Editing a minibinder against a Paenibacillaceae tail terminator

The target is the tail terminator from Paenibacillaceae, possibly just one domain of it.

Target sequence: MDMTAAVAALLREEYPECVVLTGEPGAGGSTPKPFIELRELSGSRQSMLGRRYRRQALLVLRYVPAEAPSPTPENAVSGMTDRLYSLMVSVALPGGGLLKGSGMSHERVDGTLLFKWGAAYDGIEVGQEPPLMRSLQEEVVTNG

Starting binder: PKYGLSRFFNLNKDERRAFEQISENAIKNGLRQLPEKTAEQLARIASRALKRNFPGKLKEGAEERMLKHLIKIFEKEMQ

The predicted pose of the binder on its target:
Amino acid sequence: MDMTAAVAALLREEYPECVVLTGEPGAGGSTPKPFIELRELSGSRQSMLGRRYRRQALLVLRYVPAEAPSPTPENAVSGMTDRLYSLMVSVALPGGGLLKGSGMSHERVDGTLLFKWGAAYDGIEVGQEPPLMRSLQEEVVTNG
Amino acid sequence: PKYGLSRFFNLNKDERRAFEQISENAIKNGLRQLPEKTAEQLARIASRALKRNFPGKLKEGAEERMLKHLIKIFEKEMQ
């Protein structure tokens, strides 16, 4: 699962007026405003019991508002800030289910919004043979 | 004006220029979500985006007319 792709899909659906960029940093220089640059700032993967793992990521969303007299860029940034805190509480996954966000924060830089969003999910490694030891694989038959 | 949506809003000249870009973006991106959404769903999404980007500028009583217009736009573009 790609958290950046899931967030980008959500943003494109919710903010169709914004071009959402997931590529090279700074590619937004020629992009019509308003736009959102989205990238993974950091990430980790931790092995867990068996073939399970935990994937964590911190994403940074840079919103560049439209240049208009109403709403002003400042007011557009303020409004987007409030909306993102609400929107990013949970992110719908393409296959169904929700990814619950945490560790949200923001700051304003040169008339743009920087919004940080963290999340984690557990997965299973595909293509790796499981251990053949069966001490953890007990079958309990219940009729209820 | 490509989609004729600016007539539902009270816009000055600079706002109208921004409106045309924002509305064009909203419609084109909405069409890319087909076939997963109906024209009514896309119209509601676009209507919300336009109202959000031009707060207080929607003409009194125009919301339902704009929504019906948006539905027709998406129905036509889906052909």

All structures and binding changes here are computed by a predictive model, and none is measured.

1. We begin with K2N, in a loop at the binder's N-terminus, where Lys2 has no lasting contact with the target. The design ranks about the same. Asn2 also stays clear of the target, and although binder Ile45 picks up a contact with target Glu13, it brings no evident benefit. The starting design remains our baseline.

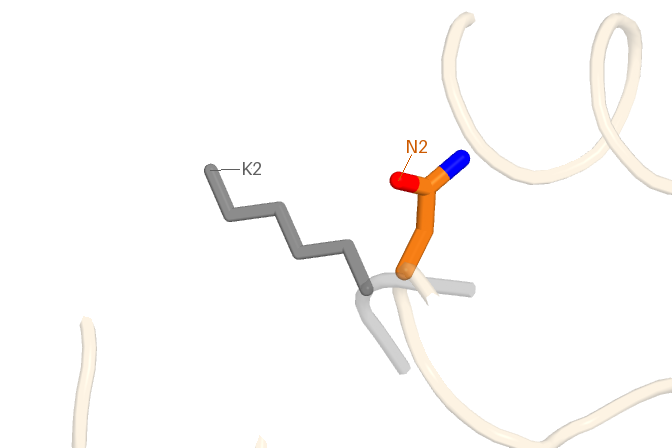
The K2N site, with no target residue near enough to draw; close-ups show the old side chain in gray, the new one in orange and target residues in blue. Here and below, any dashes link polar atoms that lie close in one sampled model; the text follows the consensus of the predictions, so the two can differ.

2. Next is Q21R, on the binder's first helix, where Gln21 only grazes target Pro32 and Lys33. The edit is predicted to boost binding. Arg21 brushes target Glu67 and Ala68 instead, while binder Asn25 loses its hydrogen bond to the backbone of target Glu17. A positive charge near Glu67 may help, though the contact is too light to be sure. Q21R joins the baseline.

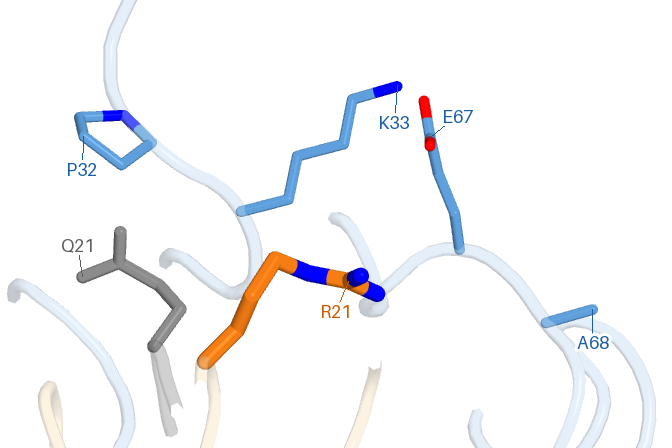
Q21R with target Pro32, Lys33, Glu67 and Ala68.

3. On the same helix we try F19M, replacing a phenylalanine that has no steady hold on the target. This design ranks lower. Met19 has no steady contact either, so the interface offers no explanation. Perhaps the ring supports the binder's own fold, and we keep Phe19.

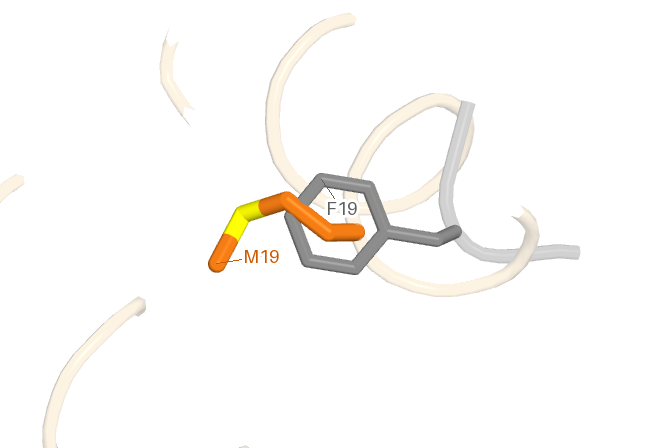
The F19M site, with no target residue within drawing range.

4. Q41E takes us to the second helix, where Gln41 makes no persistent contact with the target. The modelled interaction gets weaker. Glu41 makes none either, so the contacts leave the cause open. An added negative charge might be unwelcome when the target's site is already rich in glutamates. Gln41 stays.

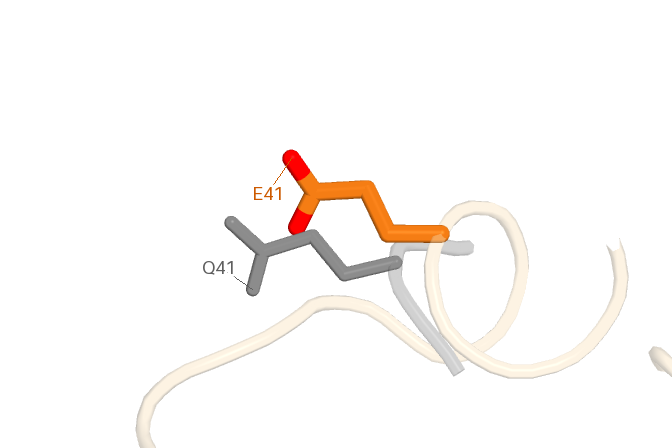
The Q41E site, with no target residue close enough to show.

5. Now consider N25L, back on the first helix, where Asn25 lies against target Glu17. We expect a far weaker binder, and the model cannot place it on the target with confidence. Leucine is close to asparagine in size but has no polar group, which probably makes it a poor neighbor for a charged glutamate. The baseline stands.

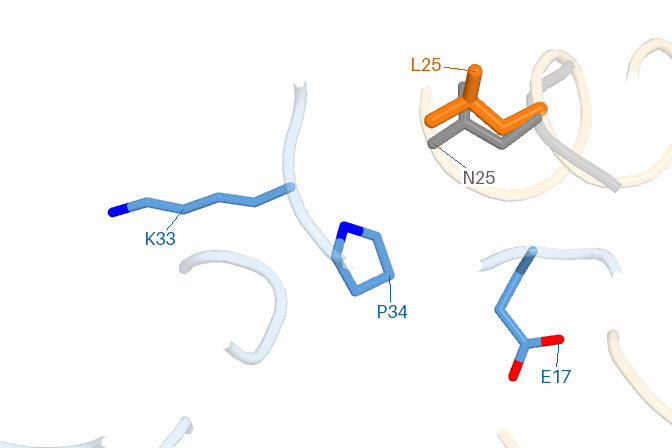
N25L overlaid on the baseline's pose, with target Glu17, Lys33 and Pro34.

6. N25E puts an acidic side chain in place of that same asparagine beside target Glu17. The design ranks far worse, with no reliable bound arrangement. Glutamate is polar, but it would bring like charges together. Both replacements lack asparagine's neutral, hydrogen-donating amide, which may be what this spot needs, so Asn25 is retained.

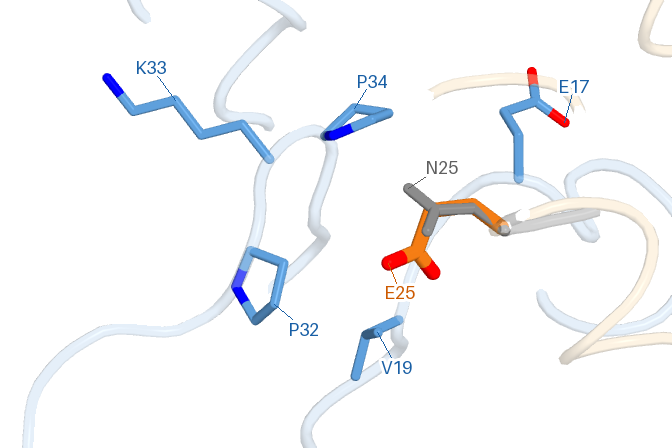
N25E laid onto the baseline's pose, with target Glu17, Val19, Pro32, Lys33 and Pro34.

7. E15R reverses a charge on the first helix, where Glu15 rests on target Pro69 and Ser70. This is predicted to diminish binding sharply, and the binder's position becomes uncertain. Glu15 has no salt bridge with the target to lose, so the reason is unclear. Its fit against the target's loop may matter, or its role within the binder. We keep it.

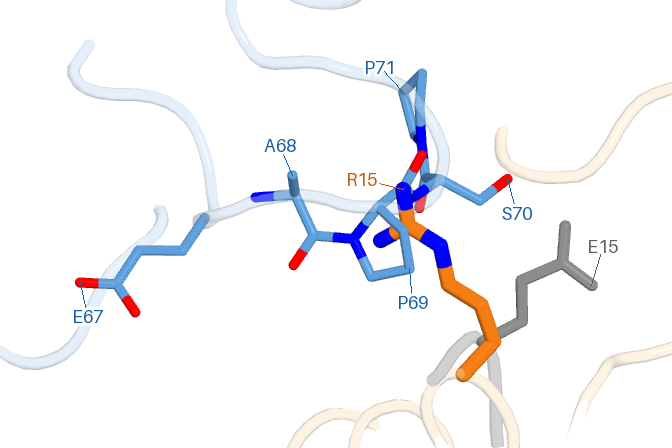
E15R superimposed on the baseline's pose, beside the target stretch from Glu67 to Pro71.

8. We move to the loop after the first helix for K37F. Here Lys37 forms a salt bridge with target Glu13. The design ranks worse. Phe37 packs against Glu13 but cannot pair with its charge. Binder Asn25 and Asn29 gain hydrogen bonds to the backbone of target Glu17 and Cys18, respectively, while binder Arg52 loses contact with the like-charged target Arg83. These shifts apparently fail to make up for the salt bridge, and Lys37 stays.

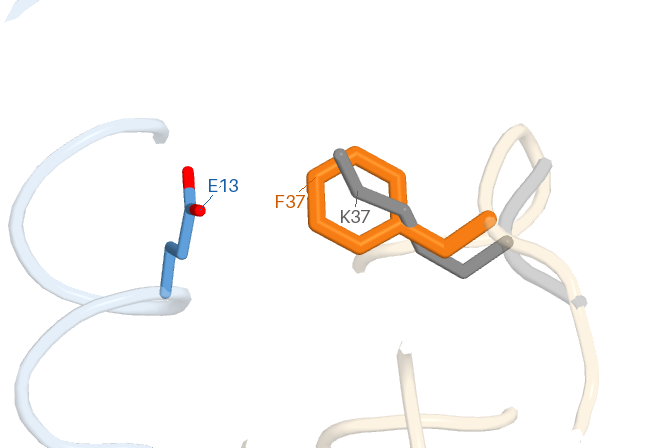
K37F with target Glu13.

9. A26W changes a first-helix alanine that sits against target Pro16 and Glu17. The modelled interaction becomes much weaker, and no convincing complex emerges. The likely trouble is size: where a methyl group already touches the target, tryptophan's double ring would push the helix away. We discard the edit.

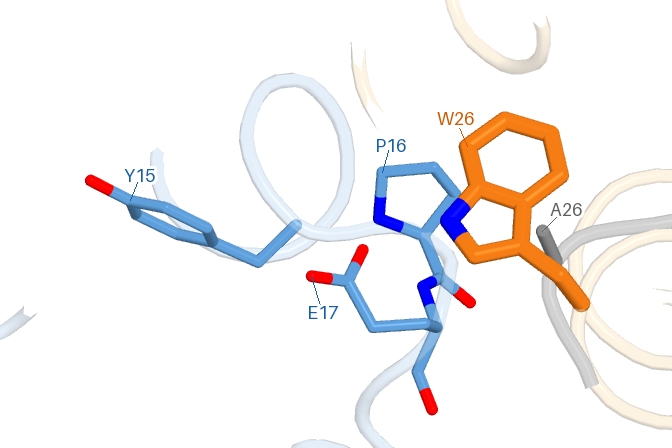
A26W overlaid on the baseline's pose, with target Tyr15, Pro16 and Glu17.

10. A26H offers a smaller, more polar ring in place of the alanine facing target Pro16 and Glu17. It ranks far lower than the baseline, and the model settles on no trustworthy pose. With two chemically different rings faring so poorly, lack of room is the simplest reading. Ala26 remains.

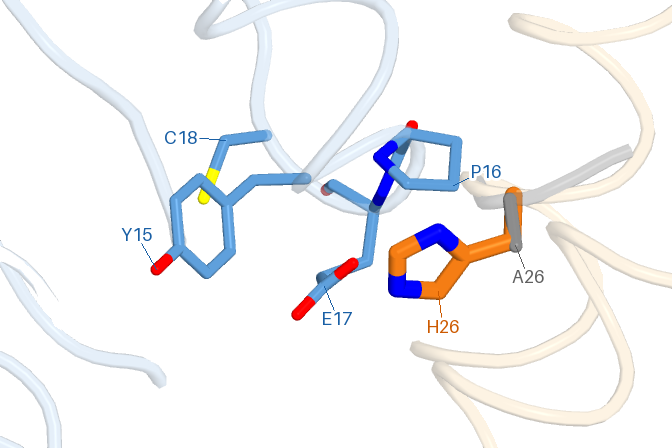
A26H laid onto the baseline's pose, with target Tyr15, Pro16, Glu17 and Cys18.

11. At the end of the first helix comes Q33V. Gln33 packs against target Arg12 and hydrogen-bonds to it. The result is expected to be a much weaker binder, and its placement is unresolved. Valine is shorter, has no side-chain group for that bond and suits helices less well, and any of these could contribute. We hold on to Gln33.

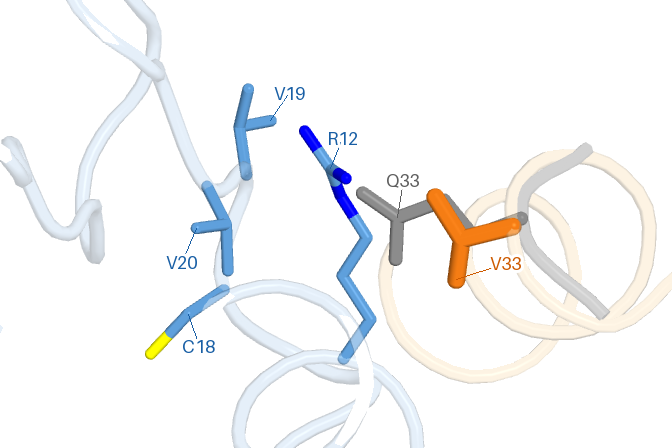
Q33V superimposed on the baseline's pose, with target Arg12, Cys18, Val19 and Val20.

12. K37D returns to the binder lysine that pairs with target Glu13. Predicted binding is greatly diminished, leaving no dependable pose to inspect. Aspartate presumably turns an attraction into a repulsion, which would explain why it fares worse than the neutral phenylalanine. The baseline is unchanged.

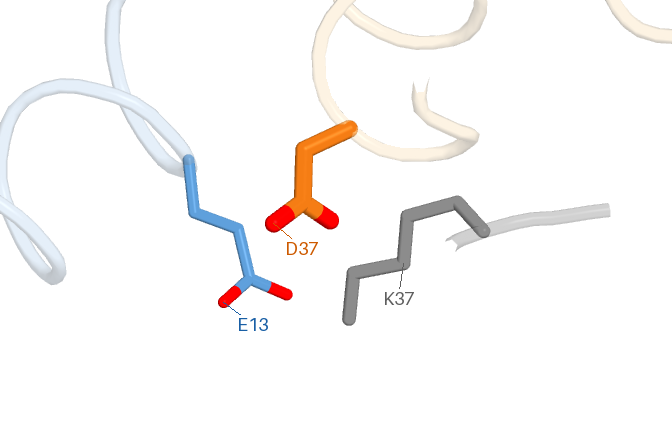
K37D overlaid on the baseline's pose, next to target Glu13.

13. With K37E, the lysine bridging to target Glu13 gives way to an acid one carbon longer than aspartate. The design ranks far worse, again without a well-defined complex. Extra reach does not rescue it, which points to charge as the main problem. Lys37 is kept.

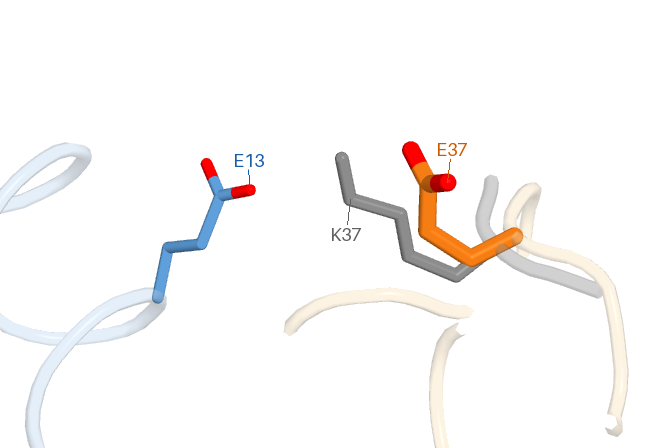
K37E laid onto the baseline's pose, next to target Glu13.

14. E15S puts a small, neutral side chain where binder Glu15 meets target Pro69 and Ser70. The modelled interaction gets far weaker, and the pose is uncertain. Since both long arginine and short serine do badly, something particular to glutamate, perhaps its charge, seems to matter. The contacts do not tell us what, and Glu15 stays.

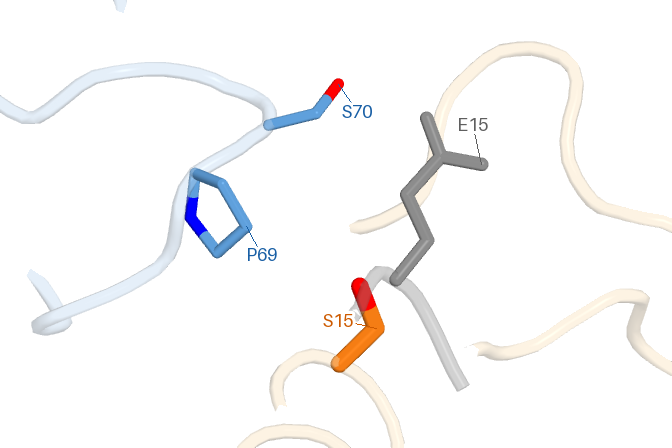
E15S with target Pro69 and Ser70.

15. Now take L34M, in the loop just past the first helix, where Leu34 leans on target Glu13. The design ranks far better. Met34 packs against both Arg12 and Glu13, plausibly because its longer, unbranched chain can lie along their carbon stems. The rest of the interface adjusts too: binder Arg21 gains a hydrogen bond to the backbone of target Ser70, and binder Gln33 reaches target Val19. Meanwhile, binder Asp14, Glu15 and Ala26 lose their packing against target Pro69, Ser70 and Glu17, respectively. The gain may therefore come partly from a reseating of the helix. L34M joins Q21R in the baseline.

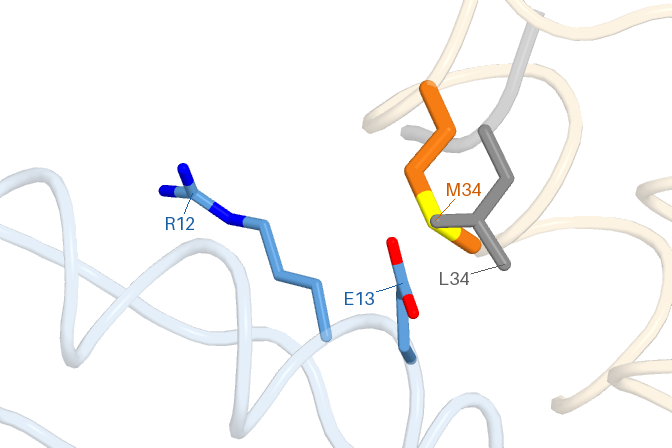
L34M with target Arg12 and Glu13.

16. On this baseline we try K37H, where Lys37 both packs against target Glu13 and forms the salt bridge to it. We expect a far weaker binder, for which the model finds no confident placement. Histidine is shorter and mostly uncharged at neutral pH, so, like the other replacements here, it probably cannot sustain the charge pair. We keep Lys37.

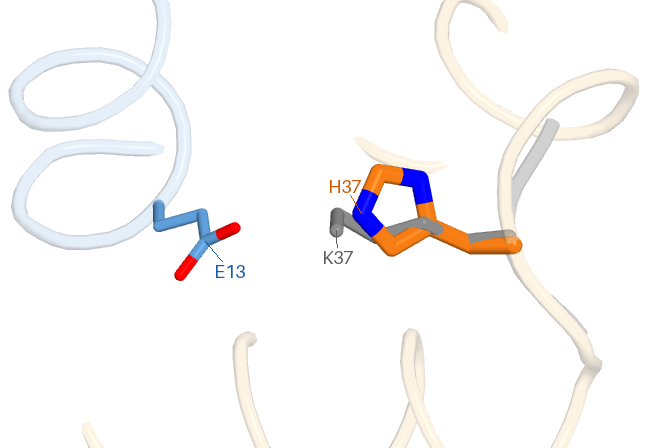
K37H superimposed on the baseline's pose, next to target Glu13.

The best design overall is Q21R/L34M, which ranks far higher than the start and has a confidently predicted interface.

Final binder: PKYGLSRFFNLNKDERRAFERISENAIKNGLRQMPEKTAEQLARIASRALKRNFPGKLKEGAEERMLKHLIKIFEKEMQ

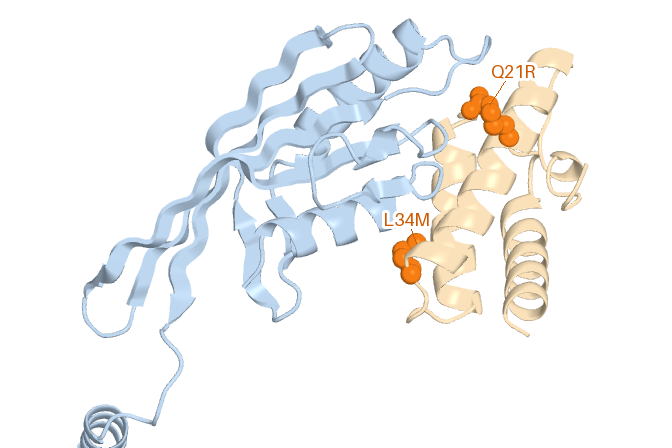
The whole final complex, with the target in pale blue, the binder in pale orange and the side chains changed by Q21R/L34M as orange spheres.

So what does this target want? The predictions favor a binder that wraps its stretch from Arg12 to Val20. At the helical end of that stretch, they favor a flexible hydrophobic methionine at binder position 34, against Arg12 and Glu13, and a positive lysine at 37, paired with Glu13. Binder Gln33 supplies a long polar side chain that touches target Arg12 and Val19 and hydrogen-bonds to the backbone of Val20.

Along the target's loop, the preference is for small Ala26 against Pro16 and neutral, polar Asn25 beside Glu17. Farther out, the predictions favor arginine at binder position 21, which bonds to the backbone of target Ser70.

Other binder residues carry the interface but go untested. Ile45 and Ala49 cover target Pro16, Asn29 bonds to the backbone of Pro16 and Glu17, and Asn53 bonds to Glu17. Arg52 forms a salt bridge with Glu17, bonds to the backbone of Glu14 and packs against Tyr15 and Arg83.

In the binder, the predictions argue against bulky rings at 26, leucine or glutamate at 25, valine at 33 and losing the positive charge at 37, whether to an acid or a ring. They also favor leaving Glu15, Phe19 and Gln41 alone, even though none of these holds a steady contact with the target in the final complex.